Researcher: This site on bacterial cytidine deaminase is mostly loops, which mix exposed backbone with aromatic side chains and arginines. A binder has to cover the greasy patches while satisfying the polar groups between them.

The target sequence is: MKNQTSIPQKQIDILVEAAQKALTKAYAPYSQFQVGAAVLTKQGQIFTGCNVENVSYGLSICAERNAIAAAVAIEGGDTIEVVAIAIANNRQILCSPCGACRQVIQELGQKATVIFQDRAGWQATSIENLLPQGFSF

The starting design, a helical minibinder of 86 residues, is: SKSLERAKKILKEIDEYDDIIELIFYAVNYLSSDEATEIGILILEKYKKKKEFPQVAYFILKSLVDWGFNLEPVKEKVEEIKRENN

Here is the predicted structure of the unmutated complex.
């Protein structure tokens, strides 16, 4: 685990497990790439989501946005703050947030921790510092 | 660009679906829209006769949309390949 944040490892483990459970419910018939996400809010609540594909690929909704939408629906748009988000996939390969999801995460958590994996393992870094795993290719 | 040449070298060396998915992630993160589209087309050519072609095509198009990139050249290539495979 490469952890560049202040989020405790125990909490990272909980979010990863939640994201891994969530991905099993994904609707991904077109890519067969299942993704799950777990969002930790400032209130200490955890919300999950999985990707939901559509034959019109512009209508596909990523796991991150579904998890954040669930969090907002419960905690309210005026009080929501995203502290961390974990992202897991069924192939255990690199899957960091896409450009749209980075924008959504930043909107509700400017310093949010993003937890994701590649083949070398899990890492946690801030949304501000998020870089694709391209430097280690 | 340097990133484009690296992506092309990687594509020549890989054949597994997981590796292709990771290459697509690399392309949209480090390449311009035109460069990512070029890599997408090259991937489609490599996969045009493979059983995974529909999944690869879908993933490329979805990734381009997710990053706000121009997908039209890839869409045209997908339709070209479908006609050739008929």
């Amino acid at each position: 685990m490469k952890n560049q944040t202040s989020i405790p490892q125990k909490q990272i483990d909980i979010l990863v497990e939640a994201a891994q459970k969530a991905l099993t419910k994904a609707y991904a018939p077109y890519s067969q790439f299942q993704v799950g996400a777990a969002v930790l809010t400032k209130q200490g609540q955890i919300f999950t989501g999985c990707n939901v594909e559509n034959v019109s690929y512009g209508l596909s909704i990523c796991a991150e946005r579904n998890a954040i939408a669930a969090a907002v629906a419960i905690e309210g748009g005026d009080t929501i703050e995203v502290v961390a988000i974990a992202i897991a996939n069924n192939r255990q390969i690199l899957c960091s947030p896409c450009g749209a999801c980075r924008q959504v995460i930043q909107e509700l958590g400017q310093k949010a921790t993003v937890i994701f994996q590649d083949r070398a393992g899990w890492q946690a870094t801030s949304i501000e510092n998020l870089l694709p795993q391209g430097f280690s290719f | 660009s340097k990133s484009l040449e690296r992506a092309k070298k990687i594509l020549k060396e890989i054949d597994e679906y997981d590796d292709i998915i990771e290459l697509i992630f690399y392309a949209v993160n480090y390449l311009s829209s035109d460069e990512a589209t070029e890599i997408g087309i090259l991937i489609l050519e490599k996969y045009k006769k493979k059983k995974e072609f529909p999944q690869v095509a879908y993933f490329i198009l979805k990734s381009l949309v997710d990053w706000g990139f121009n997908l039209e050249p890839v869409k045209e290539k997908v339709e070209e390949i479908k006609r050739e495979n008929n």

Modeller: It meets the target mainly through helices 2 and 4. All structures and outcomes here are computed, not measured, with each change in binding reflecting how a structure prediction model rates that variant's interface.

Researcher: Each variant builds on the best design so far. What comes of Y26M/K62H, in binder helices 2 and 4?

Modeller: The model finds it about as likely to bind as the start, which stays. M26 keeps the tyrosine's contact with target F137 and adds target L94, while H62 rests against target S60 as the lysine does.

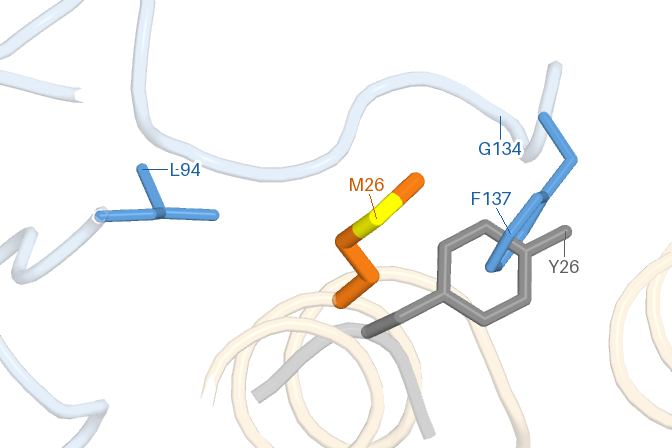
Y26M beside target L94, G134 and F137, with the old side chain gray, the new one orange and target residues blue. These views use one predicted model apiece and draw its polar contacts as dashes; some don't hold up in repeat predictions, and the text doesn't count them.

Researcher: And F25Q, in helix 2?

Modeller: This variant is more likely to bind, by the model, and becomes the best design so far. The phenylalanine lies against target F33, L94 and C95. Glutamine keeps only L94 of those, but hydrogen bonds to its backbone. That suggests this loop edge suits a polar partner better than a ring that merely covers it.

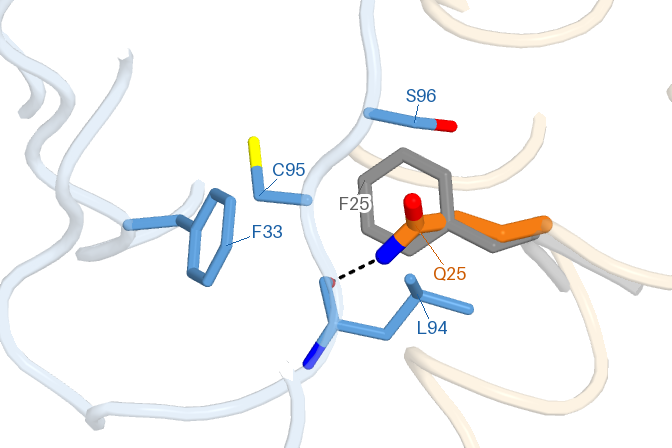
F25Q with target F33, L94, C95 and S96.

Researcher: With Q25 in place, what does D19Y do in the same helix?

Modeller: The predicted chance of binding is essentially unchanged, so D19 stays. Its salt bridge to target R119 gives way to tyrosine packing against that arginine, perhaps an even trade.

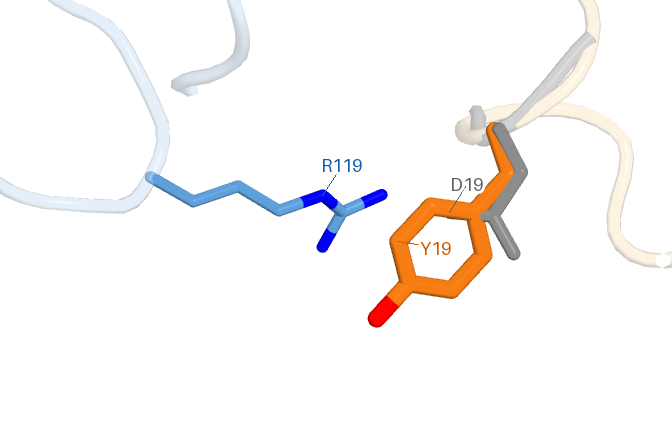
D19Y beside target R119.

Researcher: What about D18L, next door?

Modeller: It is no more or less likely to bind in the model, and is set aside. D18 touches target R91 and I93 and forms a salt bridge with the arginine. Leucine finds no lasting partner, and binder E22 loses its hold on target L94. The contacts don't explain why these losses are tolerated.

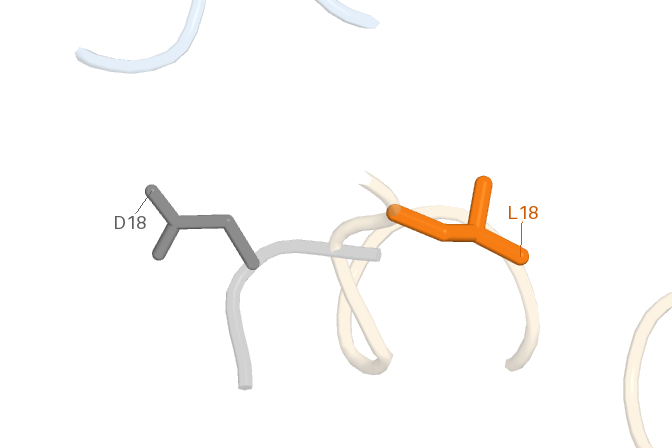
D18L, with the old binder laid onto the new pose and no target residue near enough to draw.

Researcher: How does N29T/V65A, in helices 2 and 4, fare?

Modeller: Modelled binding is about as likely as before, and neither substitution is kept. Threonine only grazes target R102, to which N29 hydrogen bonds, while alanine still reaches target Y57 as valine does. That hydrogen bond appears dispensable.

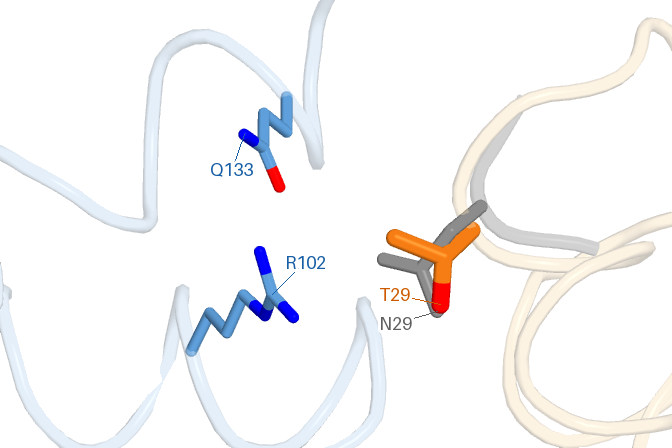
N29T with target R102 and Q133.

Researcher: What happens with Q55T/Y58Q/V65F, all in helix 4?

Modeller: The model makes it less likely to bind, so it is dropped. Binder Y58 nestles among target Y30, S31, E53 and Y57, hydrogen bonding to S60 and the N54 backbone. Glutamine bonds to the target's N54 and V55 backbone but gives up that packing. T55 largely loses the contacts Q55 makes with target S31 and Q32, F65 touches target G58 as well as Y57, and helix 2 contacts shift. Losing the ring may be the cost, but no substitution is isolated.

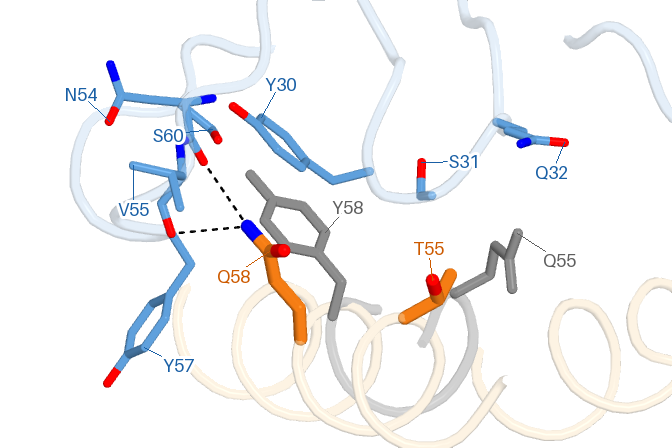
Y58Q and Q55T with target Y30, S31, Q32, N54, V55, Y57 and S60.

Researcher: And P54K/Y58F, in that helix too?

Modeller: Its predicted likelihood of binding holds level, and the best design so far stands. Phenylalanine loses the tyrosine's hydrogen bonds but retains most of its packing. P54 only brushes target Y30, and lysine has no stable contact. Together with the previous variant, this hints that the ring at binder position 58 matters more than its hydroxyl.

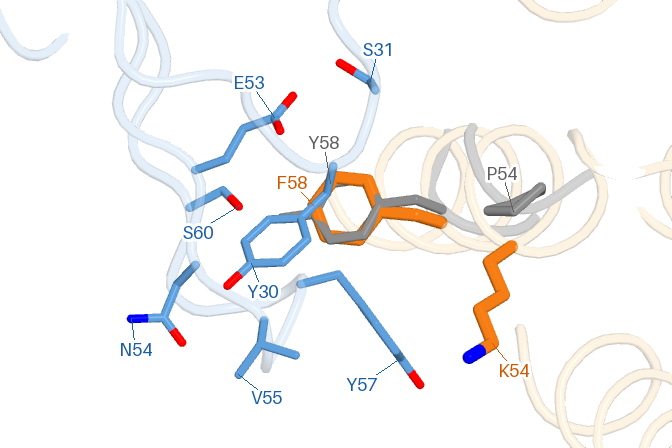
Y58F and P54K with target Y30, S31, E53, N54, V55, Y57 and S60.

Researcher: What of D19Q/E22K/K62H, across helices 2 and 4?

Modeller: It is far less likely to bind, by the model, and is discarded. The binder cannot be placed reliably, so its new contacts are unknown. Beforehand, D19 and E22 both form salt bridges with target R119, and E22 also engages target I93 and L94. Removing both acids and putting lysine near an arginine plausibly turns attraction into repulsion. K62H and loss of D19 are tolerated in earlier variants, which points toward E22K or the combination.

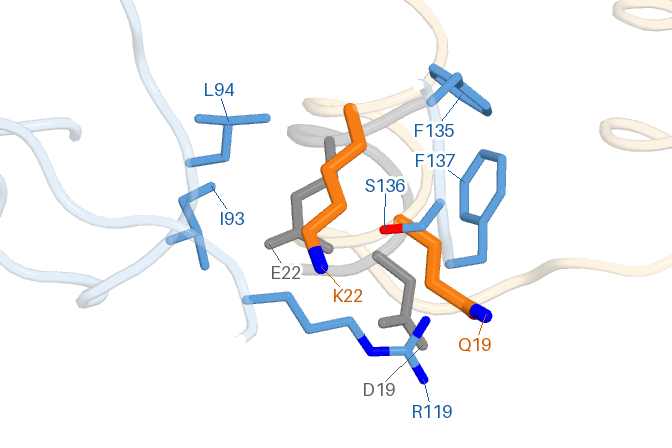
E22K and D19Q with target I93, L94, R119, F135, S136 and F137.

Researcher: How about K62M/L71P, in helices 4 and 5?

Modeller: Binding becomes more likely in the prediction, and both substitutions carry forward. Methionine sits against target S60 as lysine does, but without a charge to bury. Proline settles against target Y57, which leucine hardly reaches. Either could be responsible, and the gain comes despite binder N29 losing its hydrogen bond to target R102.

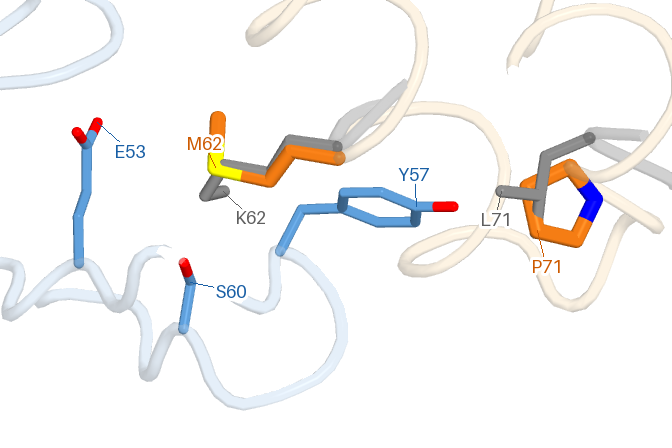
K62M and L71P with target E53, Y57 and S60.

Researcher: What if that methionine changes again, as M62Y?

Modeller: The variant is predicted to be less likely to bind, so M62 remains. Tyrosine still touches target S60, binder N29 regains its hydrogen bond, and binder D66 adds a salt bridge with target R65. These contacts don't account for the decline, though a large, rigid ring may fit less comfortably than flexible methionine.

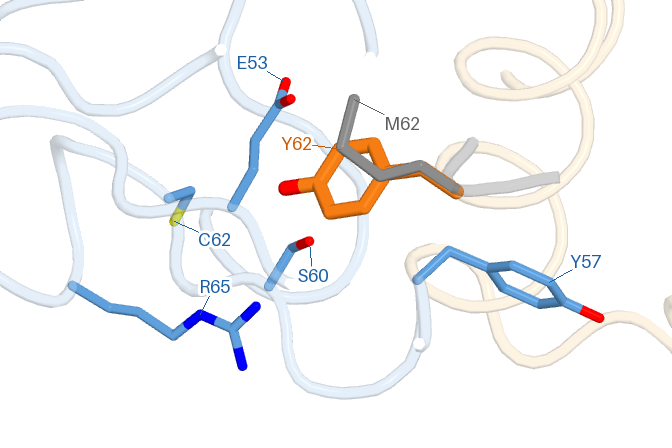
M62Y with target E53, Y57, S60, C62 and R65.

Researcher: And Y30H/L61Y, in the binder's helices 2 and 4?

Modeller: That lowers the modelled chance of binding, and neither is kept. Binder Y30 lies on target P132 and Q133, whereas histidine holds no consistent contact. Y61 meets target Y57 as leucine does, but binder V65 and P71 lose touch with it. Crowding around that target ring, the loss at binder position 30, or both could be to blame.

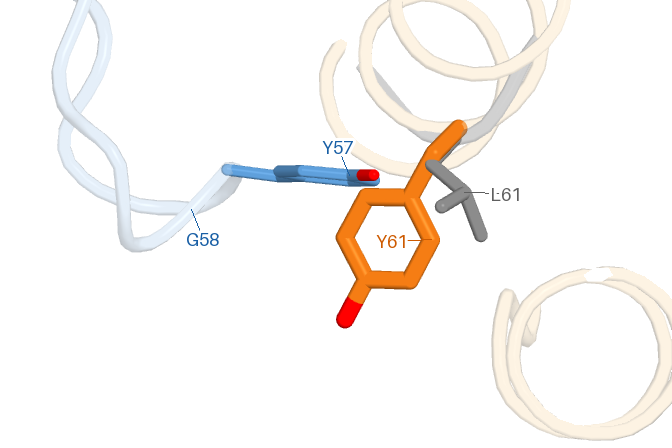
L61Y beside target Y57 and G58.

Researcher: What does F59Q do in helix 4?

Modeller: By the model it leaves the design less likely to bind, so F59 stays. Phenylalanine presses against target F33, while glutamine just skims F33 and S31. The same exchange at binder position 25 earns a backbone hydrogen bond. Here it seems to surrender aromatic packing with no such compensation.

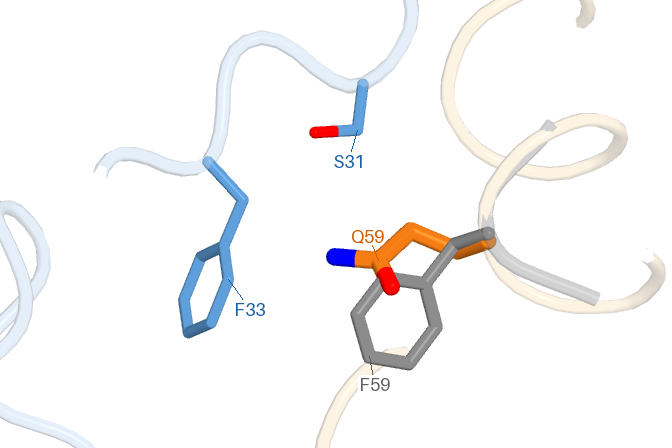
F59Q with target S31 and F33.

Researcher: And Q55N, one turn earlier?

Modeller: The model sees no real change in how likely it is to bind, and Q55 stays. Glutamine contacts target S31 and Q32. The shorter asparagine keeps S31 and exchanges Q32 for a hydrogen bond to the backbone of target Y30, apparently to no net benefit.

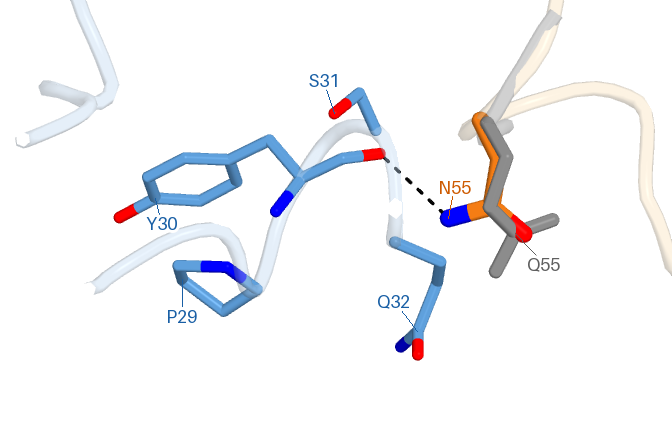
Q55N with target P29, Y30, S31 and Q32.

Researcher: Back in helix 2, how does Y26K fare?

Modeller: It is more likely to bind, according to the model, and becomes the best design so far. Y26 has no persistent target contact by this stage, whereas lysine lies along target L94 and F137, presumably using its hydrocarbon stem. Binder A7 and L23 also reach F137, and binder Q25 adds a hydrogen bond to the target's S96 backbone. A slender chain may let the surfaces close up. Yet methionine makes similar contacts without a gain in Y26M/K62H, so charge or the surrounding substitutions may matter too.

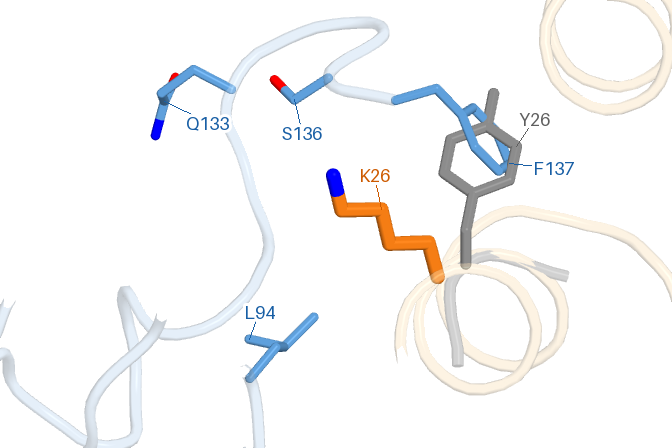
Y26K with target L94, Q133, S136 and F137.

Researcher: What about Q55P, in helix 4?

Modeller: Predicted binding is about equally likely, so it isn't adopted. Proline covers target S31 and Q32 just as glutamine does, suggesting the amide is unnecessary, while binder Q25 loses its bond to target S96.

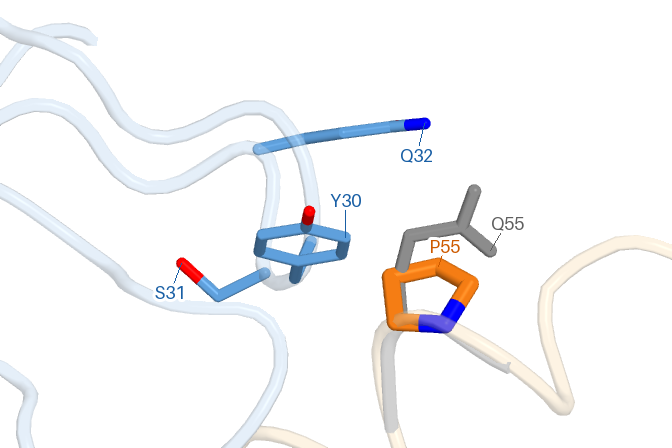
Q55P with target Y30, S31 and Q32.

Researcher: And Q55P/D66H/K75E, across helices 4 and 5?

Modeller: This combination is more likely to bind in the model, and all three substitutions are kept. P55 again covers target S31 and Q32. H66 retains the aspartate's contact with target C98 and its backbone bond to target A100, while adding packing against target S60 and C62 and a hydrogen bond to the S60 backbone. E75 leans on target Y57 and hydrogen bonds to it, where lysine scarcely makes contact. Since Q55P alone makes no difference, D66H, K75E or both probably supply the gain.

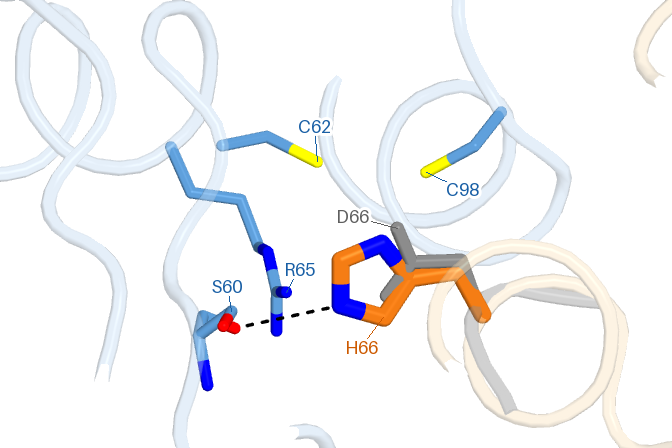
D66H with target S60, C62, R65 and C98.

Researcher: Which design is best overall?

Modeller: The one carrying F25Q/Y26K/Q55P/K62M/D66H/L71P/K75E. By the model it is far more likely to bind than the start, and its interface is confidently predicted.

Its sequence is: SKSLERAKKILKEIDEYDDIIELIQKAVNYLSSDEATEIGILILEKYKKKKEFPPVAYFILMSLVHWGFNPEPVEEKVEEIKRENN

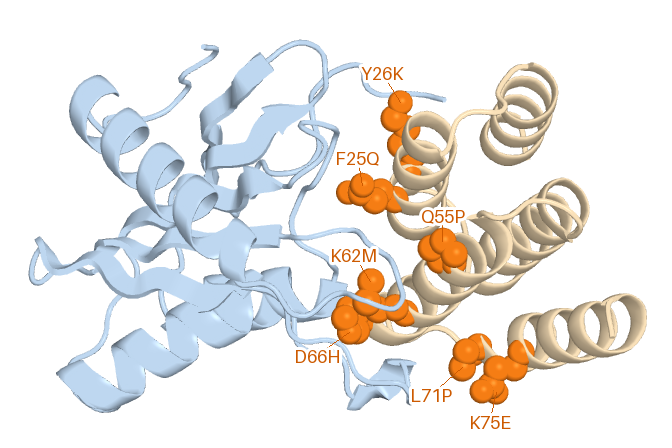
The final complex, with the target pale blue, the binder pale orange and side chains that differ from the start as orange spheres.

Researcher: So what does this target want from a binder?

Modeller: Along binder helix 2, the predictions favor an acid at 22 facing target R119, glutamine at 25 bonding to the backbone of target L94 and S96, and lysine at 26 lying against target L94 and F137. Along helix 4, they favor aromatic rings at 58 and 59, against target Y30 and F33 respectively, and flexible methionine at 62 beside target S60. Histidine at binder position 66 near target C62 and C98 is favored too, as are binder P71 and E75 around target Y57, though that evidence comes only from combinations.

Binder positions 18, 19 and 55 look more forgiving. The predictions argue against replacing both acids facing target R119 while adding positive charge, trading the helix 4 rings for glutamine, or putting tyrosine at binder position 62. More tentatively, they favor keeping binder Y30 and avoiding a bulky ring at 61 that could crowd target Y57.